Interviewer: The target is the HTH-type transcriptional regulator CymR: MKLSTRGEYGLRAMFDLAQHYGEGPIPIKSVAERQDISEHYLEQLIAVLRKAGLVKSIRGAQGGYVLSREPEEITVGDIIRVLEGPIAPVECLNTAEGESCERAETCVTRGIWEKVRDSISDVLDSFTLADMVAKANQMRQDSKYYMYYI

The starting nanobody is: QVQLVESGGALVQPGGSLRLSCAASGFLSNIPNLRWYRQAPGKEREWVAGIQILFDVTKYEDSVKGRFTISRDDARNTVYLQMNSLKPEDTAVYYCAKRVSGTGVGADYYWGQGTQVTVSS

Co-folded model of the target and the binder:
């Protein structure tokens, strides 16, 4: 698996929407400013996330974007698969057709790569957007505590 | 496959307290996202609370915040749900659950057998 700017920035955008969940639609300019993402690039990411059913758009002057589901129901793995495609450390795990171009050697090692893929998936699917929000809140509390003792 | 066994359900009076246990057959570090659900008669299961073991953070549904607390005992591979100030509407079968990974958008869970909590009116 290769995590790109697309995956990183998409996760930041989803995290921002999760932090503001329940406050009504969030303008794309606000997300872009808070997360230091160009508005144009964020529009591209949002379009993919919306097509996948993770984000909804709300029309009108007070419009913007909201998560389609509660932050607890959306994992980091869900977001990464939408933006980066299937989690696969090697190409042959990524094919629905079961390519056989390396079948003699790749079949010997396929079990190893499947275990790596599953482990990565397990980790990414063990974190929800709600977990990220809870962790961010905890980090702010720790920073505030530290500031009191400087 | 990690097994989850709930226990501690009982009949209690309104305002009472109860502690549920979710014993895992393996290390809690191998079950990083463990959740409590409940199902009242004739209703769908609803999320109650969760713990993310790796971040060491807990989360609660709004109606139970301040009344329910998740804790853990890594030595016994057990997660607890302390339920205080119980109300008749808390009556349900309580389940602990582990999220099954790799299925795309949407959640699949491995469930325990459940434990009955009844708060008498």
């Amino acid at each position: 698996m290769k995590l790109s700017t697309r995956g990183e920035y998409g996760l930041r955008a989803m995290f921002d929407l999760a932090q503001h969940y329940g406050e009504g639609p969030i303008p794309i300019k606000s997300v872009a400013e808070r997360q230091d993402i160009s508005e144009h690039y964020l529009e591209q990411l949002i379009a993919v996330l919306r097509k996948a059913g993770l984000v909804k758009s709300i029309r009108g002057a007070q419009g913007g974007y909201v998560l389609s589901r509660e932050p607890e129901e959306i994992t980091v793995g869900d977001i990464i698969r939408v933006l980066e495609g299937p989690i696969a450390p090697v190409e042959c795990l990524n094919t629905a057709e079961g390519e056989s171009c390396e079948r003699a050697e790749t079949c010997v090692t396929r079990g190893i790569w499947e275990k790596v893929r599953d482990s990565i998936s397990d980790v990414l699917d063990s974190f929800t957007l709600a977990d990220m929000v809870a962790k961010a809140n905890q980090m702010r509390q720790d920073s505030k505590y530290y500031m009191y003792y400087i | 496959q990690v097994q989850l066994v709930e226990s501690g359900g009982a009949l209690v009076q309104p305002g009472g307290s109860l502690r549920l246990s979710c014993a895992a057959s393996g290390f809690l570090s191998n079950i990083p996202n463990l959740r409590w659900y409940r199902q009242a008669p004739g209703k769908e299961r609803e999320w109650v609370a969760g713990i993310q073991i790796l971040f060491d953070v807990t989360k609660y549904e709004d109606s139970v915040k301040g009344r329910f607390t998740i804790s853990r005992d890594d030595a016994r591979n057990t997660v607890y749900l302390q339920m205080n100030s119980l109300k008749p509407e808390d009556t349900a079968v309580y389940y602990c659950a582990k999220r099954v990974s790799g299925t795309g958008v949407g959640a699949d869970y491995y469930w325990g057998q459940g434990t009955q909590v009844t708060v008498s009116s």

Designer: Every structure and binding effect discussed here is predicted by computation, not measured.

Interviewer: Numbering sequentially along each chain, what does the swap N33I in the binder's CDR1 do?

Designer: It is predicted to be severely damaging. Asn33 rests against target Ser126 and hydrogen-bonds to its backbone and to target Asp131. With isoleucine, the binder has no reliable placement. A branched hydrophobic side chain cannot make those bonds and may fit poorly in this polar spot.

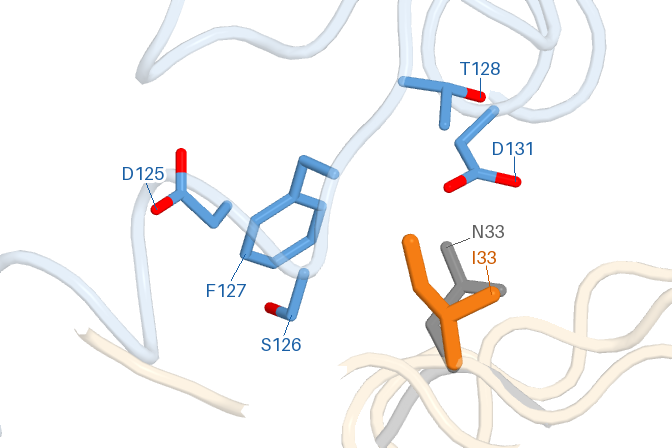
N33I is laid onto the earlier pose near target Ser126 and Asp131, with the old side chain gray, the new one orange and target residues blue. These views use one predicted model apiece and draw its polar contacts as dashes; some don't hold up in repeat predictions, and the text doesn't count them.

Interviewer: What about R35F/V57L/V105L, one swap in each CDR?

Designer: This too is predicted to be very damaging, leaving the binding geometry uncertain. Binder Arg35 normally forms salt bridges with target Glu72 and Glu73, Val57 touches target Ala134 and Lys135, and Val105 meets target Leu54 and Arg69. Removing a positive charge beside the glutamates is a plausible cause, though the swaps are not separated.

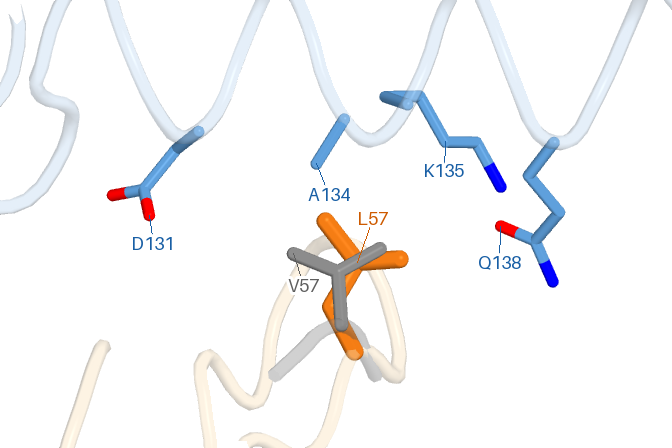
V57L is shown beside target Ala134 and Lys135.

Interviewer: How does I31P/Q52N/F55L fare, across CDR1 and CDR2?

Designer: It is predicted to be tolerated, without gain, so the starting sequence remains the working design. Binder position 31 has no lasting contact either way. Asn52 keeps the bond to target Ser126's backbone and adds one to Asp131, but loses Gln52's packing against target Phe127. Leu55 retains Phe55's neighbors and gains a backbone bond to target Lys135. Binder Pro32 and Asn33 lose contacts, perhaps offsetting the additions.

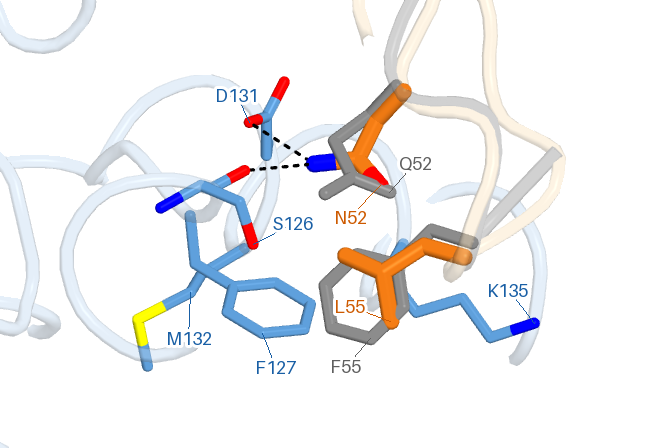
F55L and Q52N are shown with target Ser126, Phe127, Asp131 and Lys135.

Interviewer: And A107Y, in CDR3?

Designer: The prediction is that it is damaging. Binder Ala107 only grazes target Glu73, and the tyrosine variant cannot be placed with confidence. There may be too little room for a large ring.

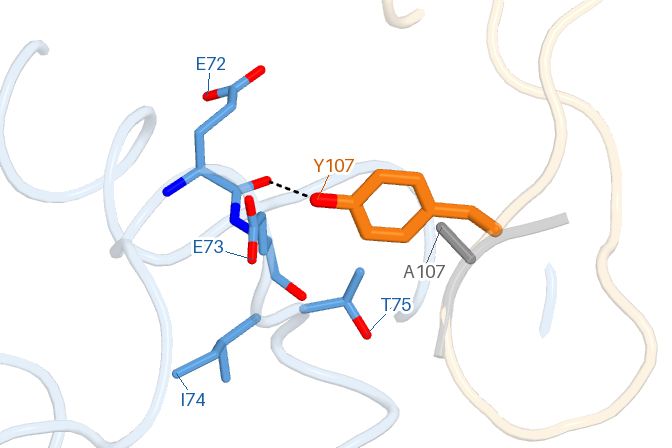
A107Y is shown near target Glu72, Glu73 and Thr75.

Interviewer: What happens with R35K/R99Q?

Designer: That pair is predicted to be damaging. Binder Arg35 pairs with target Glu72 and Glu73, while Arg99 in CDR3 lies against target Thr75 and forms a salt bridge with Asp78. Neither replacement holds a stable contact, the binder shifts, and its Asn33 and Lys59 lose interactions. Lysine keeps the charge at 35, so arginine's reach may matter, but the neutral Gln99 could also be responsible.

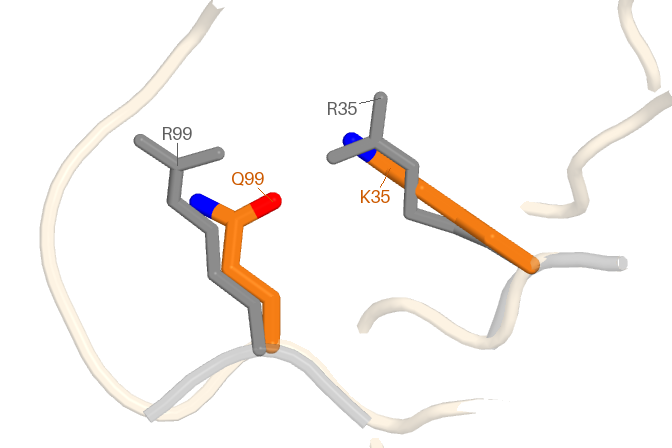
R99Q and R35K are shown with the old binder laid onto the new pose and no target residue close enough to draw.

Interviewer: What about the aromatic swaps N33F/V57Y?

Designer: They are predicted to be highly damaging, and no dependable complex emerges. Phenylalanine cannot reproduce Asn33's side-chain bonding near target Ser126 and Asp131, while tyrosine adds bulk where Val57 meets target Ala134 and Lys135. Crowding at 33 would agree with N33I, although Tyr57 may contribute.

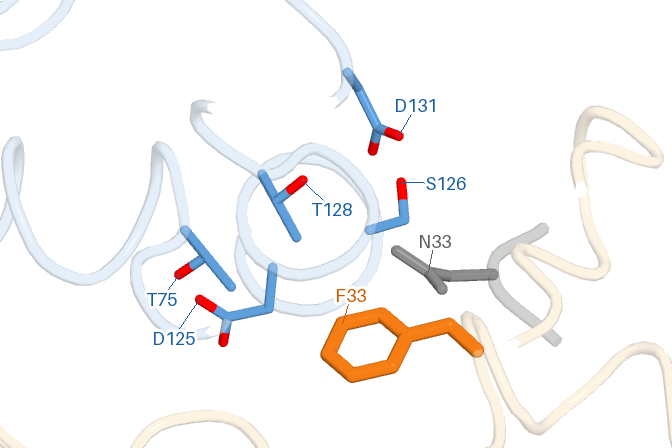
N33F is shown among target Ser126, Thr128 and Asp131.

Interviewer: What does A107G do?

Designer: It is predicted to be advantageous, and it enters the working design. Glycine gives up alanine's faint touch on target Glu73, while binder Gln52 gains a further hydrogen bond to target Ser126. Considering the tyrosine result, less bulk or more backbone freedom here may help the binder settle.

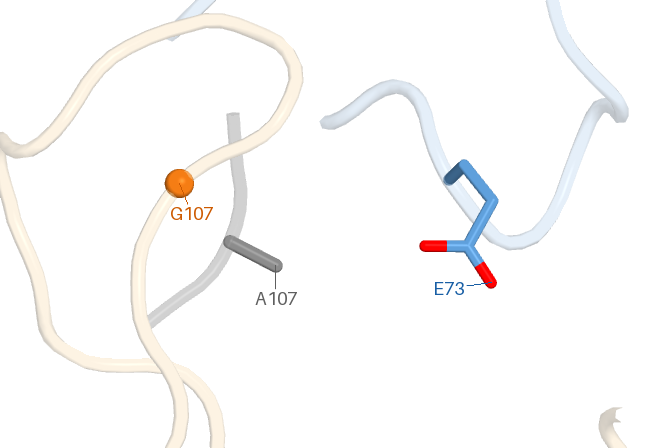
A107G is shown next to target Glu73.

Interviewer: With Gly107 in place, how does F55L do alone?

Designer: Here it is predicted to be damaging. In the working design, Phe55 lies against target Phe127, Asp131, Met132 and Lys135. Leucine no longer reaches Met132, and binder Gln52 loses its new bond. The broader ring seems to cover this patch better. The earlier tolerated variant containing F55L had different accompanying swaps and no Met132 contact to lose.

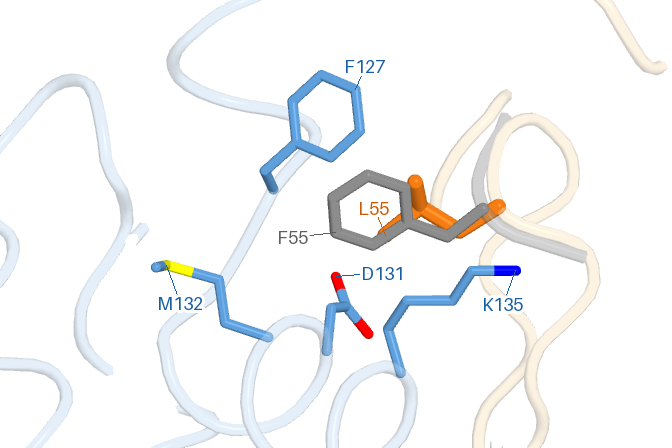
F55L is shown with target Phe127, Asp131, Met132 and Lys135.

Interviewer: And N33S/R35K/R99S?

Designer: The combination is predicted to be severely damaging, with no trustworthy pose. It alters Asn33, which bonds to target Ser126 and Asp131, along with the binder arginines that engage target Glu72, Glu73 and Asp78. Replacing both arginines is again unfavorable, so Ser33 cannot be singled out.

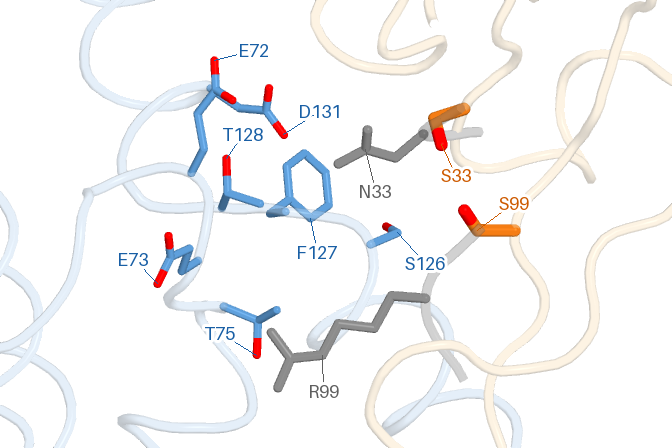
N33S and R99S are shown with target Glu73, Thr75, Ser126 and Asp131.

Interviewer: How about Q52P/G102D/G106Q, in CDR2 and CDR3?

Designer: This variant is predicted to be strongly damaging, and its position on the target is unresolved. Proline removes the Gln52 amide that bonds to target Ser126. Binder Gly102 bonds through its backbone to target Asp125, so an aspartate there might be repelled. Binder Gly106 only brushes target Arg69, but may give the loop flexibility. Any of these could matter.

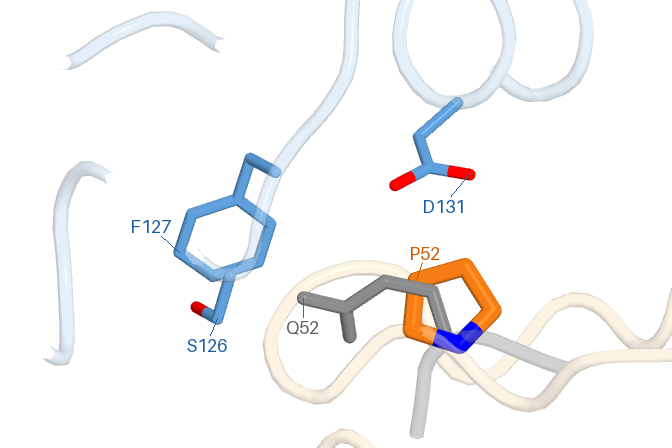
Q52P is shown beside target Ser126, Phe127 and Asp131.

Interviewer: What comes of N33A?

Designer: It is predicted to be tolerated, leaving the working design unchanged. Alanine gives up the hydrogen bonds to target Ser126 and Asp131 and only skims Ser126. Those bonds therefore look dispensable, which suggests that isoleucine's problem, and perhaps phenylalanine's, is size or shape.

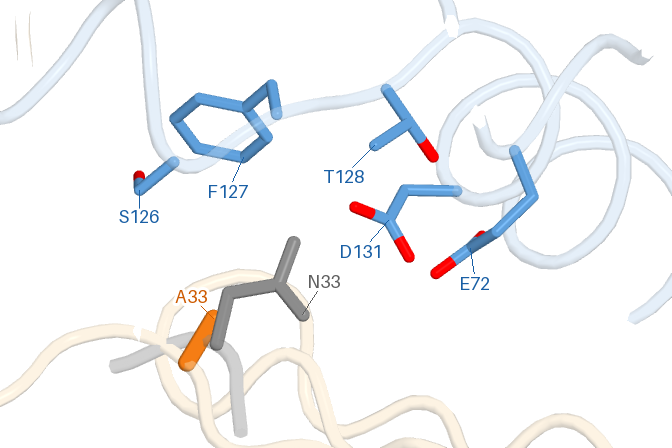
N33A is shown near target Ser126, Thr128 and Asp131.

Interviewer: And the pair P32H/N33A?

Designer: Together they are predicted to be advantageous, and both join the working design. Where Pro32 touched target Ser126, His32 hydrogen-bonds to target Asp122 and rests against it and Val123. Ala33 sits against target Ser126. Binder Lys98 also gains a salt bridge with target Asp122, although binder Trp47, Asp56 and Lys59 lose contacts. Since N33A alone is neutral, histidine probably supplies the gain, at least alongside alanine.

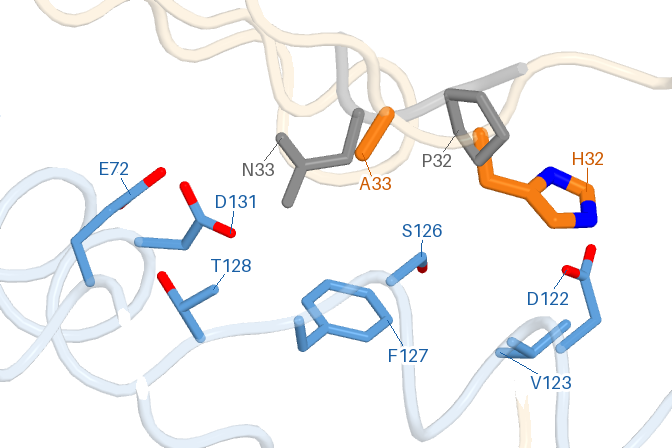
N33A and P32H are shown with target Asp122, Val123 and Ser126.

Interviewer: What does D108E do in CDR3?

Designer: It is predicted to be tolerated but brings no advantage, so it is not kept. Neither acidic side chain makes lasting contact with the target. Binder Asp56 regains a backbone bond to target Gln138, without evident benefit.

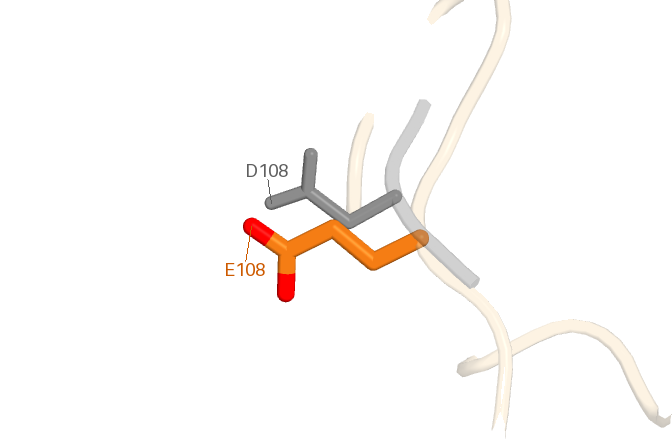
D108E is shown with no target residue close enough to draw.

Interviewer: How does L28S/L54I/T103S fare?

Designer: It is predicted to be advantageous and becomes the working design. In CDR1, Leu28's contact with target Asp118 gives way to a backbone bond from Ser28 to target Lys115. Binder Ile54 touches target Phe127 as leucine did, and position 103 stays without a stable contact. Binder Ser29 gains a hydrogen bond to target Asp122 as His32 loses its own, while His32 and Lys59 add packing on target Ser126 and Asp131, respectively. Serine may suit the charged surroundings better than leucine, but no single swap can be credited.

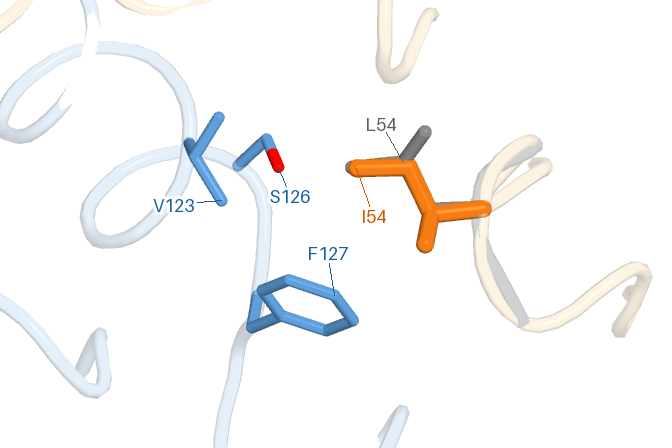
L54I is shown with target Val123, Ser126 and Phe127.

Interviewer: And V105L by itself?

Designer: The prediction is that it is tolerated, with no improvement, so valine stays. Leucine keeps contact with target Leu54 and Asp78 but loses Arg69, and binder Ser28 loses its bond to target Lys115. Either aliphatic side chain seems to serve.

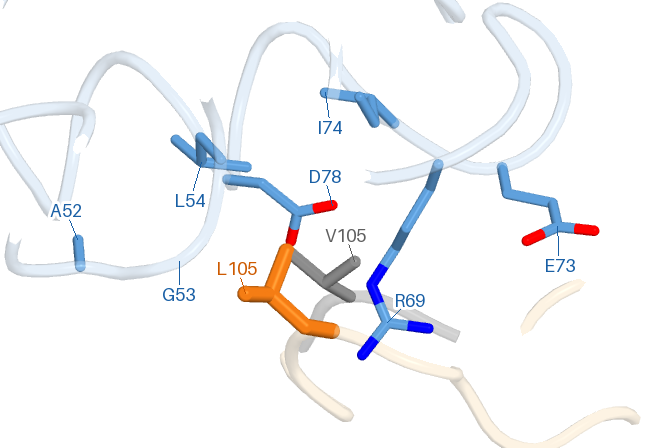
V105L is shown near target Leu54, Arg69 and Asp78.

Interviewer: Which design is best overall?

Designer: The one carrying L28S/P32H/N33A/L54I/T103S/A107G, predicted to be far better than the start, with a confidently modelled interface: QVQLVESGGALVQPGGSLRLSCAASGFSSNIHALRWYRQAPGKEREWVAGIQIIFDVTKYEDSVKGRFTISRDDARNTVYLQMNSLKPEDTAVYYCAKRVSGSGVGGDYYWGQGTQVTVSS

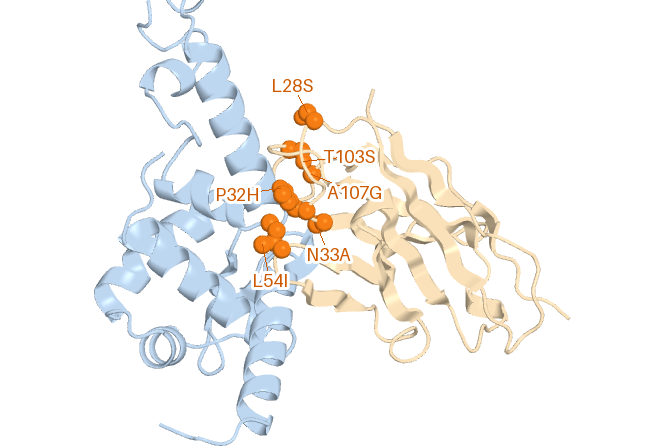
The whole final complex is shown with the target pale blue, the binder pale orange and side chains that differ from the start as orange spheres.

Interviewer: So what does this target want from a binder?

Designer: The predictions favor positive side chains facing its acidic surface: binder Arg35 at target Glu72, Arg99 at Asp78, Lys98 at Asp122, and Lys59 at Glu72 and Asp131. Around target Ser126, Phe127 and Met132, they favor the binder's hydrogen-bonding Gln52 and aromatic Phe55. Aliphatic side chains at binder positions 54, 57 and 105 supply further packing.

They also favor binder histidine at 32 beside a small residue at 33, and glycine at 107. They argue against bulky hydrophobic residues at 33, a large ring at 107 and replacing both arginines together. Binder Gly102, whose backbone bonds to target Asp125, looks safest left alone, although that evidence comes only from a combined variant.